Researcher: The target is a histidine phosphatase family protein from Pseudomonadota, with this sequence: MTELLPRPFVFLRHGETFYNRACLIAGSPDVPLTPHGESQAREVGTLLGQTSWSHVAVSTMFRARKTARLALPEDELHFYAGLRERHWGELEKTPIQDPMPYFETLEMGESWASFQRRVLEVLNELLTRFECPLVVAHSGVFRVICNVTQGHPYGARIGNVAPVLCQPPTSRGDNWQLTPWQR

The starting design is a 93-residue minibinder: SDPSEEELERMSAEELAREFRRVLRRVFRRLSAVGRIGREHGGDYNSLGNVIYAALMVDKALGGRDKALARLIERAFRMYMLLSDALEEEARR

How does it sit on the target?

Modeller: All the structures and outcomes here are computed predictions, untested by experiment. The binder's third helix lays Ile52, Tyr53, Leu56 and Met57 over a patch around target Phe18 and Ala22. Its fourth helix sets Phe77, Tyr80 and Met81 around target Pro32, then reaches target Lys66 with Ser84 and Glu88.

Researcher: Binder Arg92, on the fourth helix, lies near another positive charge, target Arg69. What does Arg92Trp do?

Modeller: Predicted binding is essentially unchanged, so arginine stays. Tryptophan only grazes target Pro73. Any repulsion it removes is probably minor.

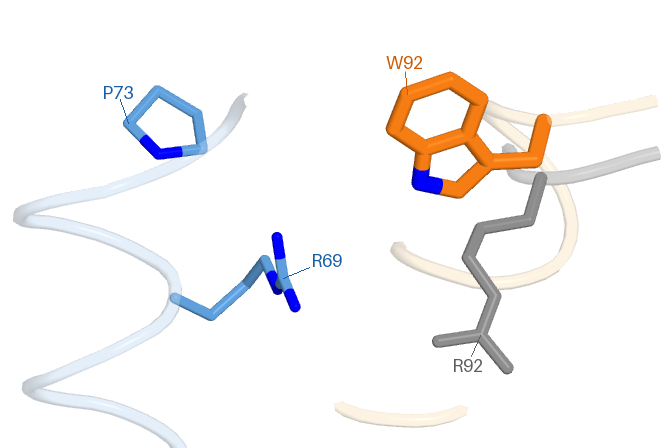
Arg92Trp, with the old side chain in gray, the new one in orange, and target Arg69 and Pro73 in blue. Here and below, any dashes link polar atoms that lie close in one sampled model; the text follows the consensus of the predictions, so the two can differ.

Researcher: And Lys60Gly? This third-helix lysine hydrogen-bonds to the backbone of target Ala22 and rests against target Leu24.

Modeller: That variant is predicted to bind more weakly. Glycine keeps neither contact, and binder Glu88 loses its salt bridge to target Lys66. The missing side chain is the likely cause, though glycine can also destabilize a helix.

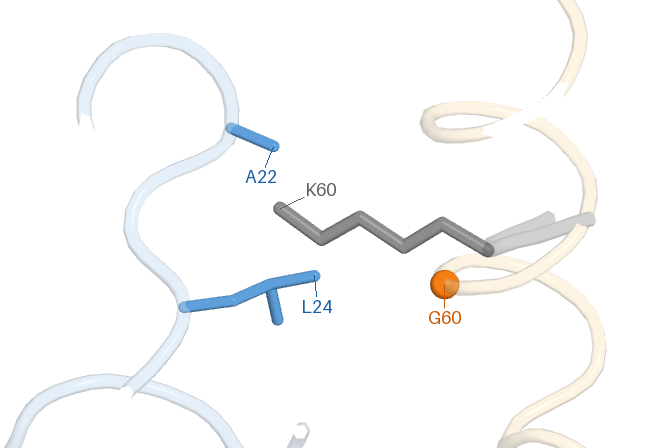
Lys60Gly beside target Ala22 and Leu24.

Researcher: On the same helix, Tyr53 lies against target Phe18, Arg21 and Ala22. How does Tyr53Phe fare?

Modeller: It is expected to enhance affinity and becomes the best design so far. Phenylalanine touches the same residues, so the contacts alone don't explain the gain. Perhaps this largely nonpolar patch prefers a ring with no hydroxyl to bury.

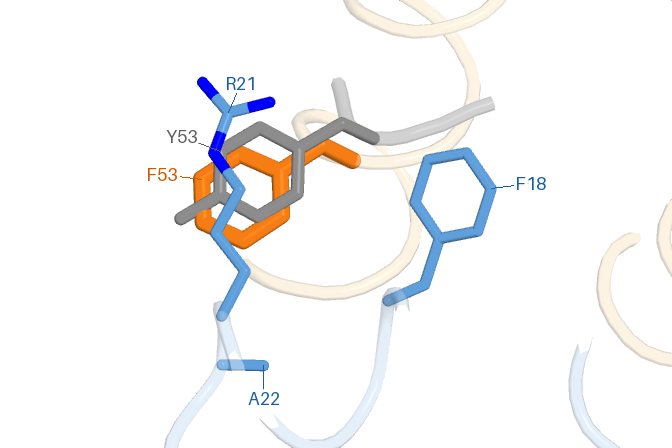
Tyr53Phe with target Phe18, Arg21 and Ala22.

Researcher: Building on that, what about Asp59Glu/Lys60Ile/Ala70Tyr? Binder Lys60 still meets target Ala22 and Leu24, while neighboring Asp59 and fourth-helix Ala70 have no stable target contact in this design.

Modeller: The combination is predicted to weaken binding greatly. Binder Glu59 finds no partner, Tyr70 leans on target Lys93, and Ile60 touches target Leu24, which binder Leu56 now misses. Like glycine, isoleucine cannot supply the hydrogen bond to target Ala22. That may contribute, but the mutations' effects can't be separated.

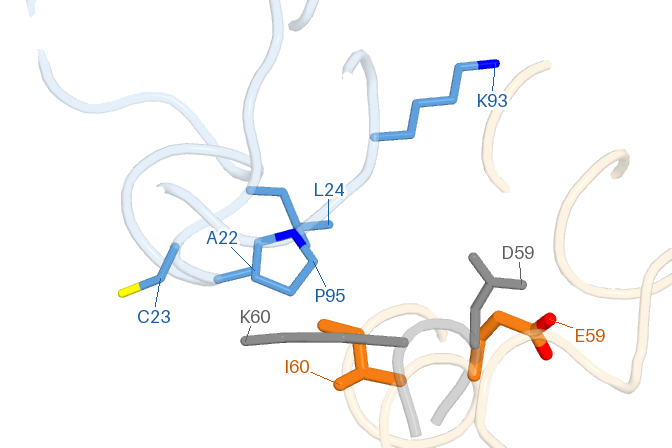
Lys60Ile and Asp59Glu near target Ala22, Leu24, Lys93 and Pro95.

Researcher: How about Val34Gln/Phe77Met/Tyr80His? Val34, on the binder's second helix, has no lasting target contact. Binder Phe77 covers target Phe18, Tyr19, Val31 and Pro32, and binder Tyr80 now touches target Phe18 and Pro32.

Modeller: This variant is predicted to bind more tightly, and all three mutations carry forward. Methionine keeps the phenylalanine's partners, histidine retains target Phe18, and glutamine stays off the interface. Binder Glu5 also gains a salt bridge to target Arg21. Flexible methionine and a smaller neighboring ring may fit better, but no single mutation can take the credit.

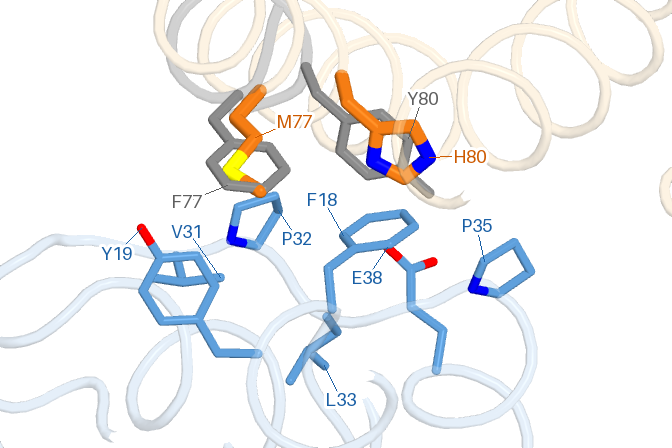
Phe77Met and Tyr80His with target residues including Phe18, Tyr19, Val31 and Pro32.

Researcher: What happens with Glu5Lys/Asn46Val/Ser84Arg? Glu5 makes that bridge from the first helix, and third-helix Asn46 brushes target Pro35. Binder Ser84 hydrogen-bonds to target Glu38 and Lys66.

Modeller: The calculation strongly disfavors it. Neither the lysine nor the valine holds a target contact. The arginine pairs with target Glu38, but loses the hydrogen bonds to target Lys66 and approaches target Arg42. Binder Asp85 also loses its bridge to target Arg69. Placing positive charges near the target's own is plausibly part of the cost.

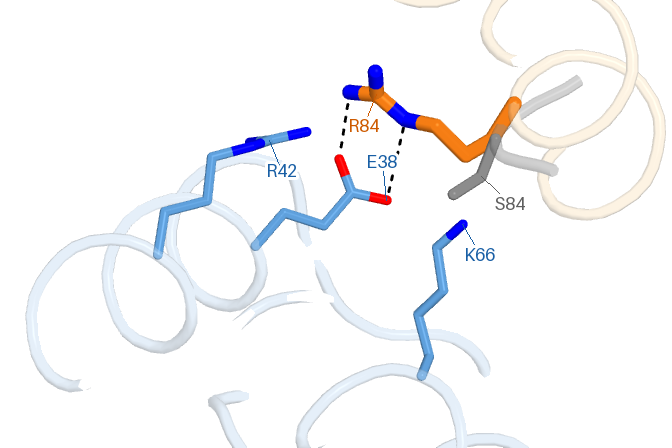
Ser84Arg among target Glu38, Arg42 and Lys66.

Researcher: Consider Gly49Ile/Ile52Asp/His80Leu. Binder Ile52 and His80 both press against target Phe18, which third-helix Gly49 just skims.

Modeller: It is expected to reduce affinity. Binder Ile49 reaches target Phe18 and Pro35, but Asp52 disengages and Leu80 touches target Pro32 instead of Phe18. The binder shifts, gaining some contacts while its Glu5 and Tyr45 lose theirs. A charged aspartate probably suits the aromatic patch poorly, though its effect isn't isolated.

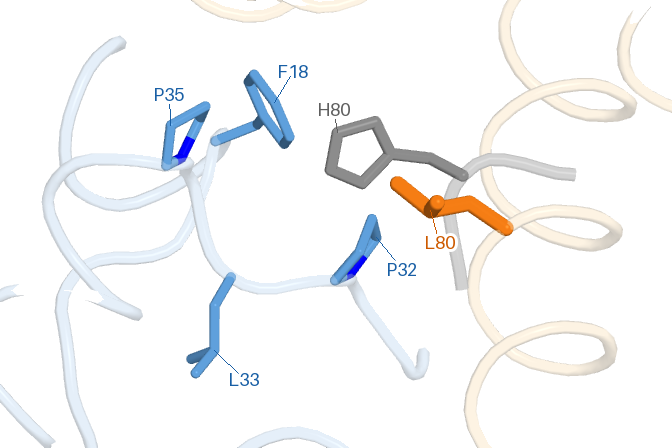
His80Leu with target Phe18, Pro32, Leu33 and Pro35.

Researcher: That Tyr45, on the binder's third helix, sits against target Pro35 and hydrogen-bonds to target Glu38. What of Tyr45Trp?

Modeller: The variant is predicted to bind much more weakly. Tryptophan makes no stable contact, and binder Phe53 and Leu56 lose some packing. The larger ring, lacking the hydroxyl, seems unable to take tyrosine's place.

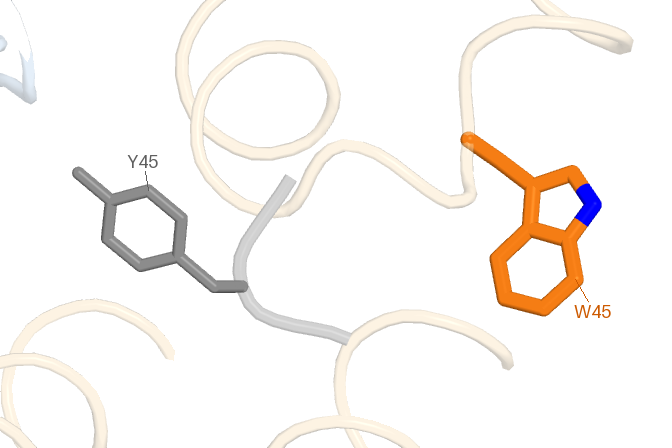
Tyr45Trp, with the previous binder superimposed on the new pose.

Researcher: Binder Asp85, on the fourth helix, touches target Phe62 and forms salt bridges with target Lys66 and Arg69. How does Asp85Asn compare?

Modeller: It is expected to reduce affinity sharply. Asparagine still touches target Phe62 and hydrogen-bonds to target Lys66, but the salt bridges are gone. Since the shape hardly changes, the negative charge is probably what matters.

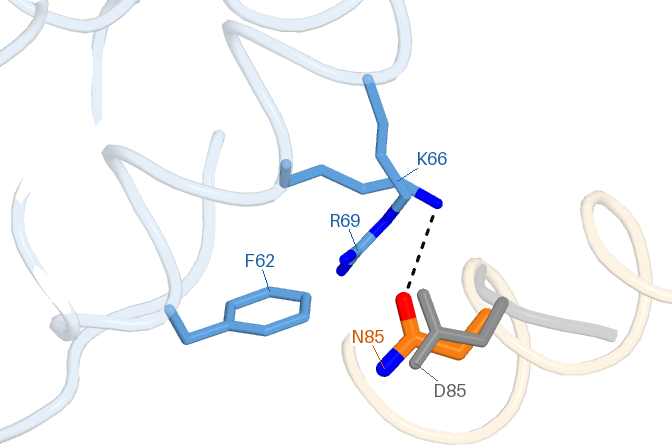
Asp85Asn facing target Phe62, Lys66 and Arg69.

Researcher: One turn along, Glu88 pairs with the same target Lys66 and Arg69 and contacts target Leu70. What about Glu88Gln?

Modeller: It is predicted to weaken binding, though less severely. Glutamine keeps target Leu70 and a hydrogen bond to target Lys66, without the ion pairs. This again suggests that the basic patch prefers acidic partners.

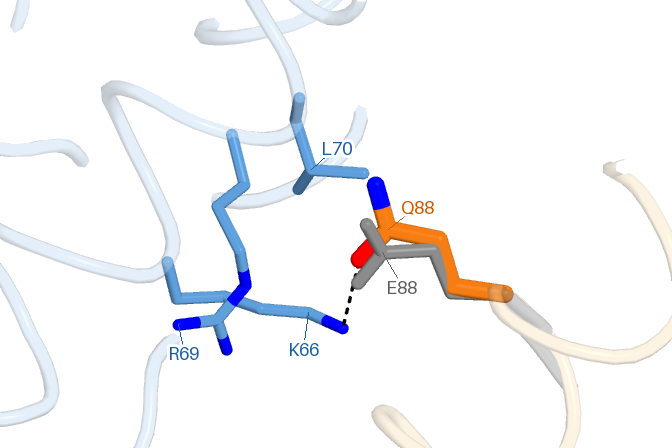
Glu88Gln next to target Lys66, Arg69 and Leu70.

Researcher: And Ala33Glu/Gln34Val/Phe53Tyr? The first two are second-helix positions without stable target contacts, while binder Phe53 meets target Phe18, Arg21 and Ala22.

Modeller: This set is disfavored by the calculation. The second-helix residues remain unengaged, and the restored tyrosine misses target Phe18. That agrees with the earlier preference for phenylalanine, although the other mutations may contribute.

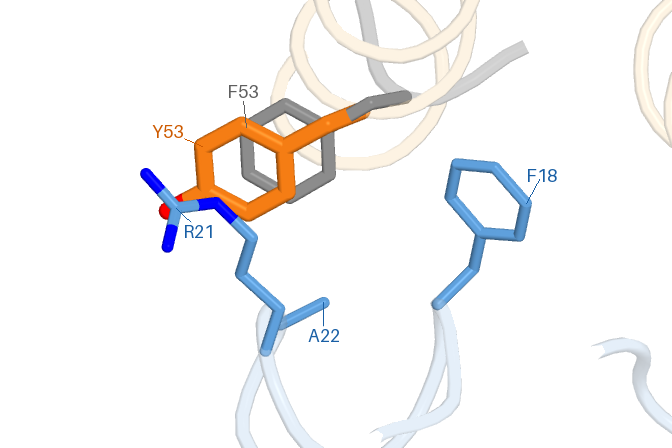
Phe53Tyr with target Phe18, Arg21 and Ala22.

Researcher: What does Lys60Tyr/Asp85Gln/Glu88Asp give? It replaces the lysine bonded to target Ala22 and both acids paired with target Lys66 and Arg69.

Modeller: It is heavily disfavored by the calculation. No reliable bound arrangement emerges, so the new contacts are unknown. Disturbing both polar anchoring sites together is a possible reason.

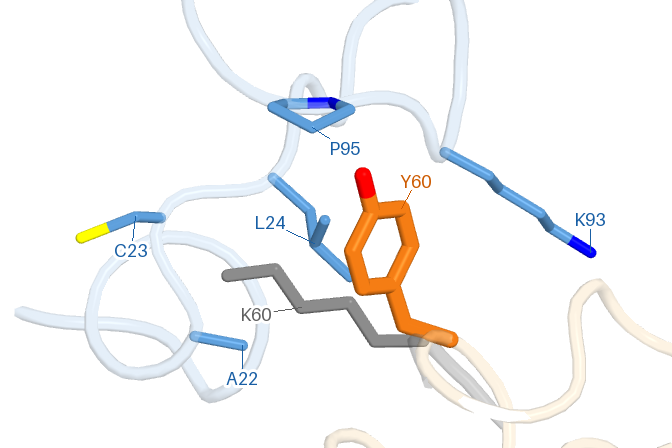
Lys60Tyr shown with target Ala22, Leu24, Lys93 and Pro95.

Researcher: Val27, on the binder's second helix, has no persistent target contact. What does Val27Ile do?

Modeller: It is predicted to strengthen binding, giving a new best design so far. Isoleucine stays off the interface too. Binder Lys60 gains contact with target Pro95, while binder Leu56, Met77 and Asp85 shed some packing. These changes don't clearly explain the result; the extra methyl group might adjust how the binder's helices fit together.

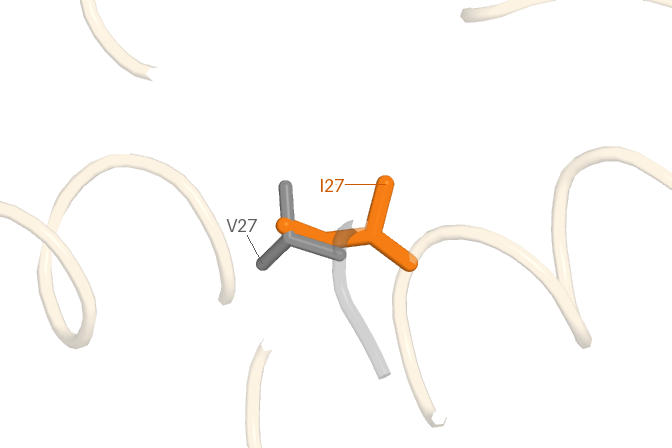
Val27Ile in the binder.

Researcher: In that design, fourth-helix Glu74 forms a salt bridge with target Lys93. How about Glu74Trp?

Modeller: That variant is predicted to bind far more weakly. Tryptophan finds no steady partner, and binder Glu5 and Ser84 lose their links to target Arg21 and Glu38, respectively. Trading an ion pair for unused bulk probably unsettles the wider interface.

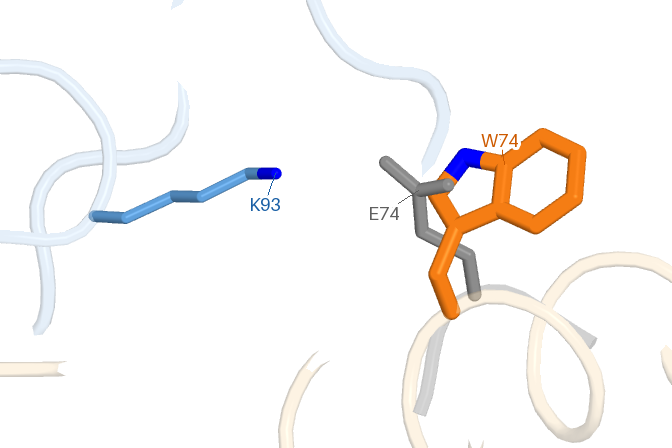
Glu74Trp with target Lys93.

Researcher: And Arg65Lys, at a binder loop position with no regular target contact?

Modeller: Expected affinity is about the same, so arginine remains. Lysine doesn't engage the target either, and it preserves the charge, which likely explains the indifference.

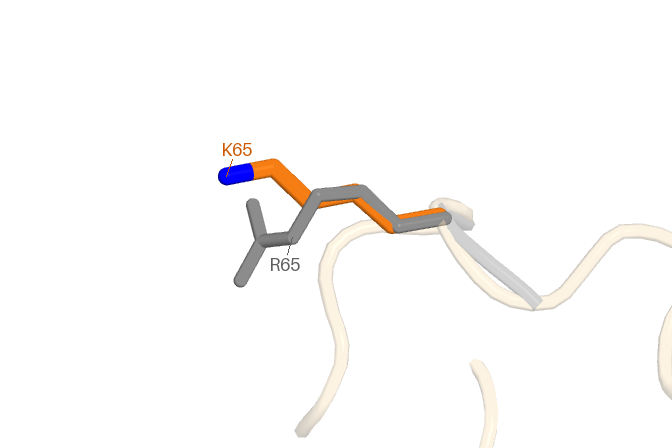
Arg65Lys in the binder.

Researcher: Which design comes out best overall?

Modeller: The one carrying Val27Ile/Val34Gln/Tyr53Phe/Phe77Met/Tyr80His. It is predicted to bind much more tightly than the start, with a confidently modelled interface. Its sequence is: SDPSEEELERMSAEELAREFRRVLRRIFRRLSAQGRIGREHGGDYNSLGNVIFAALMVDKALGGRDKALARLIERAMRMHMLLSDALEEEARR

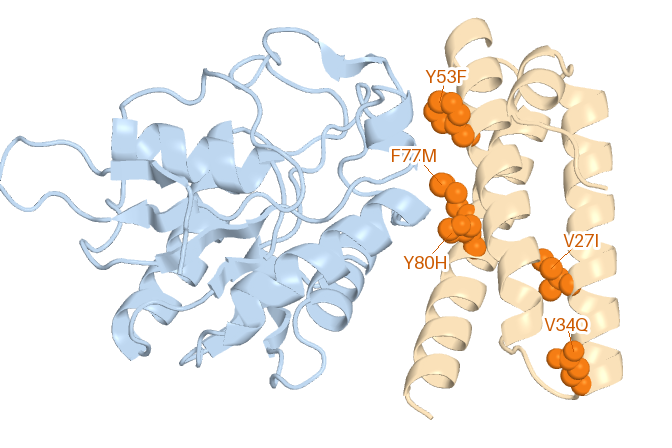
The final complex, with the target pale blue, the binder pale orange, and side chains that differ from the start as orange spheres.

Researcher: So what does this target want from a binder?

Modeller: The predictions favor a largely nonpolar center: binder Ile52, Phe53, Leu56 and Met57 over the target's Phe18 and Ala22 patch, and binder Met77, His80 and Met81 around target Pro32. Phenylalanine is preferred to tyrosine at binder position 53, and isoleucine to valine at 27, off the interface.

Around that center, they favor matched polar partners. Binder Asp85 and Glu88 supply negative charge to target Lys66 and Arg69, as binder Glu74 does to target Lys93 and binder Glu5 to target Arg21. Binder Tyr45 and Ser84 hydrogen-bond to target Glu38, and binder Lys60 reaches the backbone of target Ala22.

The calculations argue against neutralizing binder positions 85 or 88, removing the lysine at 60, or putting tryptophan at 45 or 74. Less certainly, since the evidence comes from combined mutations, they also disfavor an acid at 52 and positive charges at 5 and 84.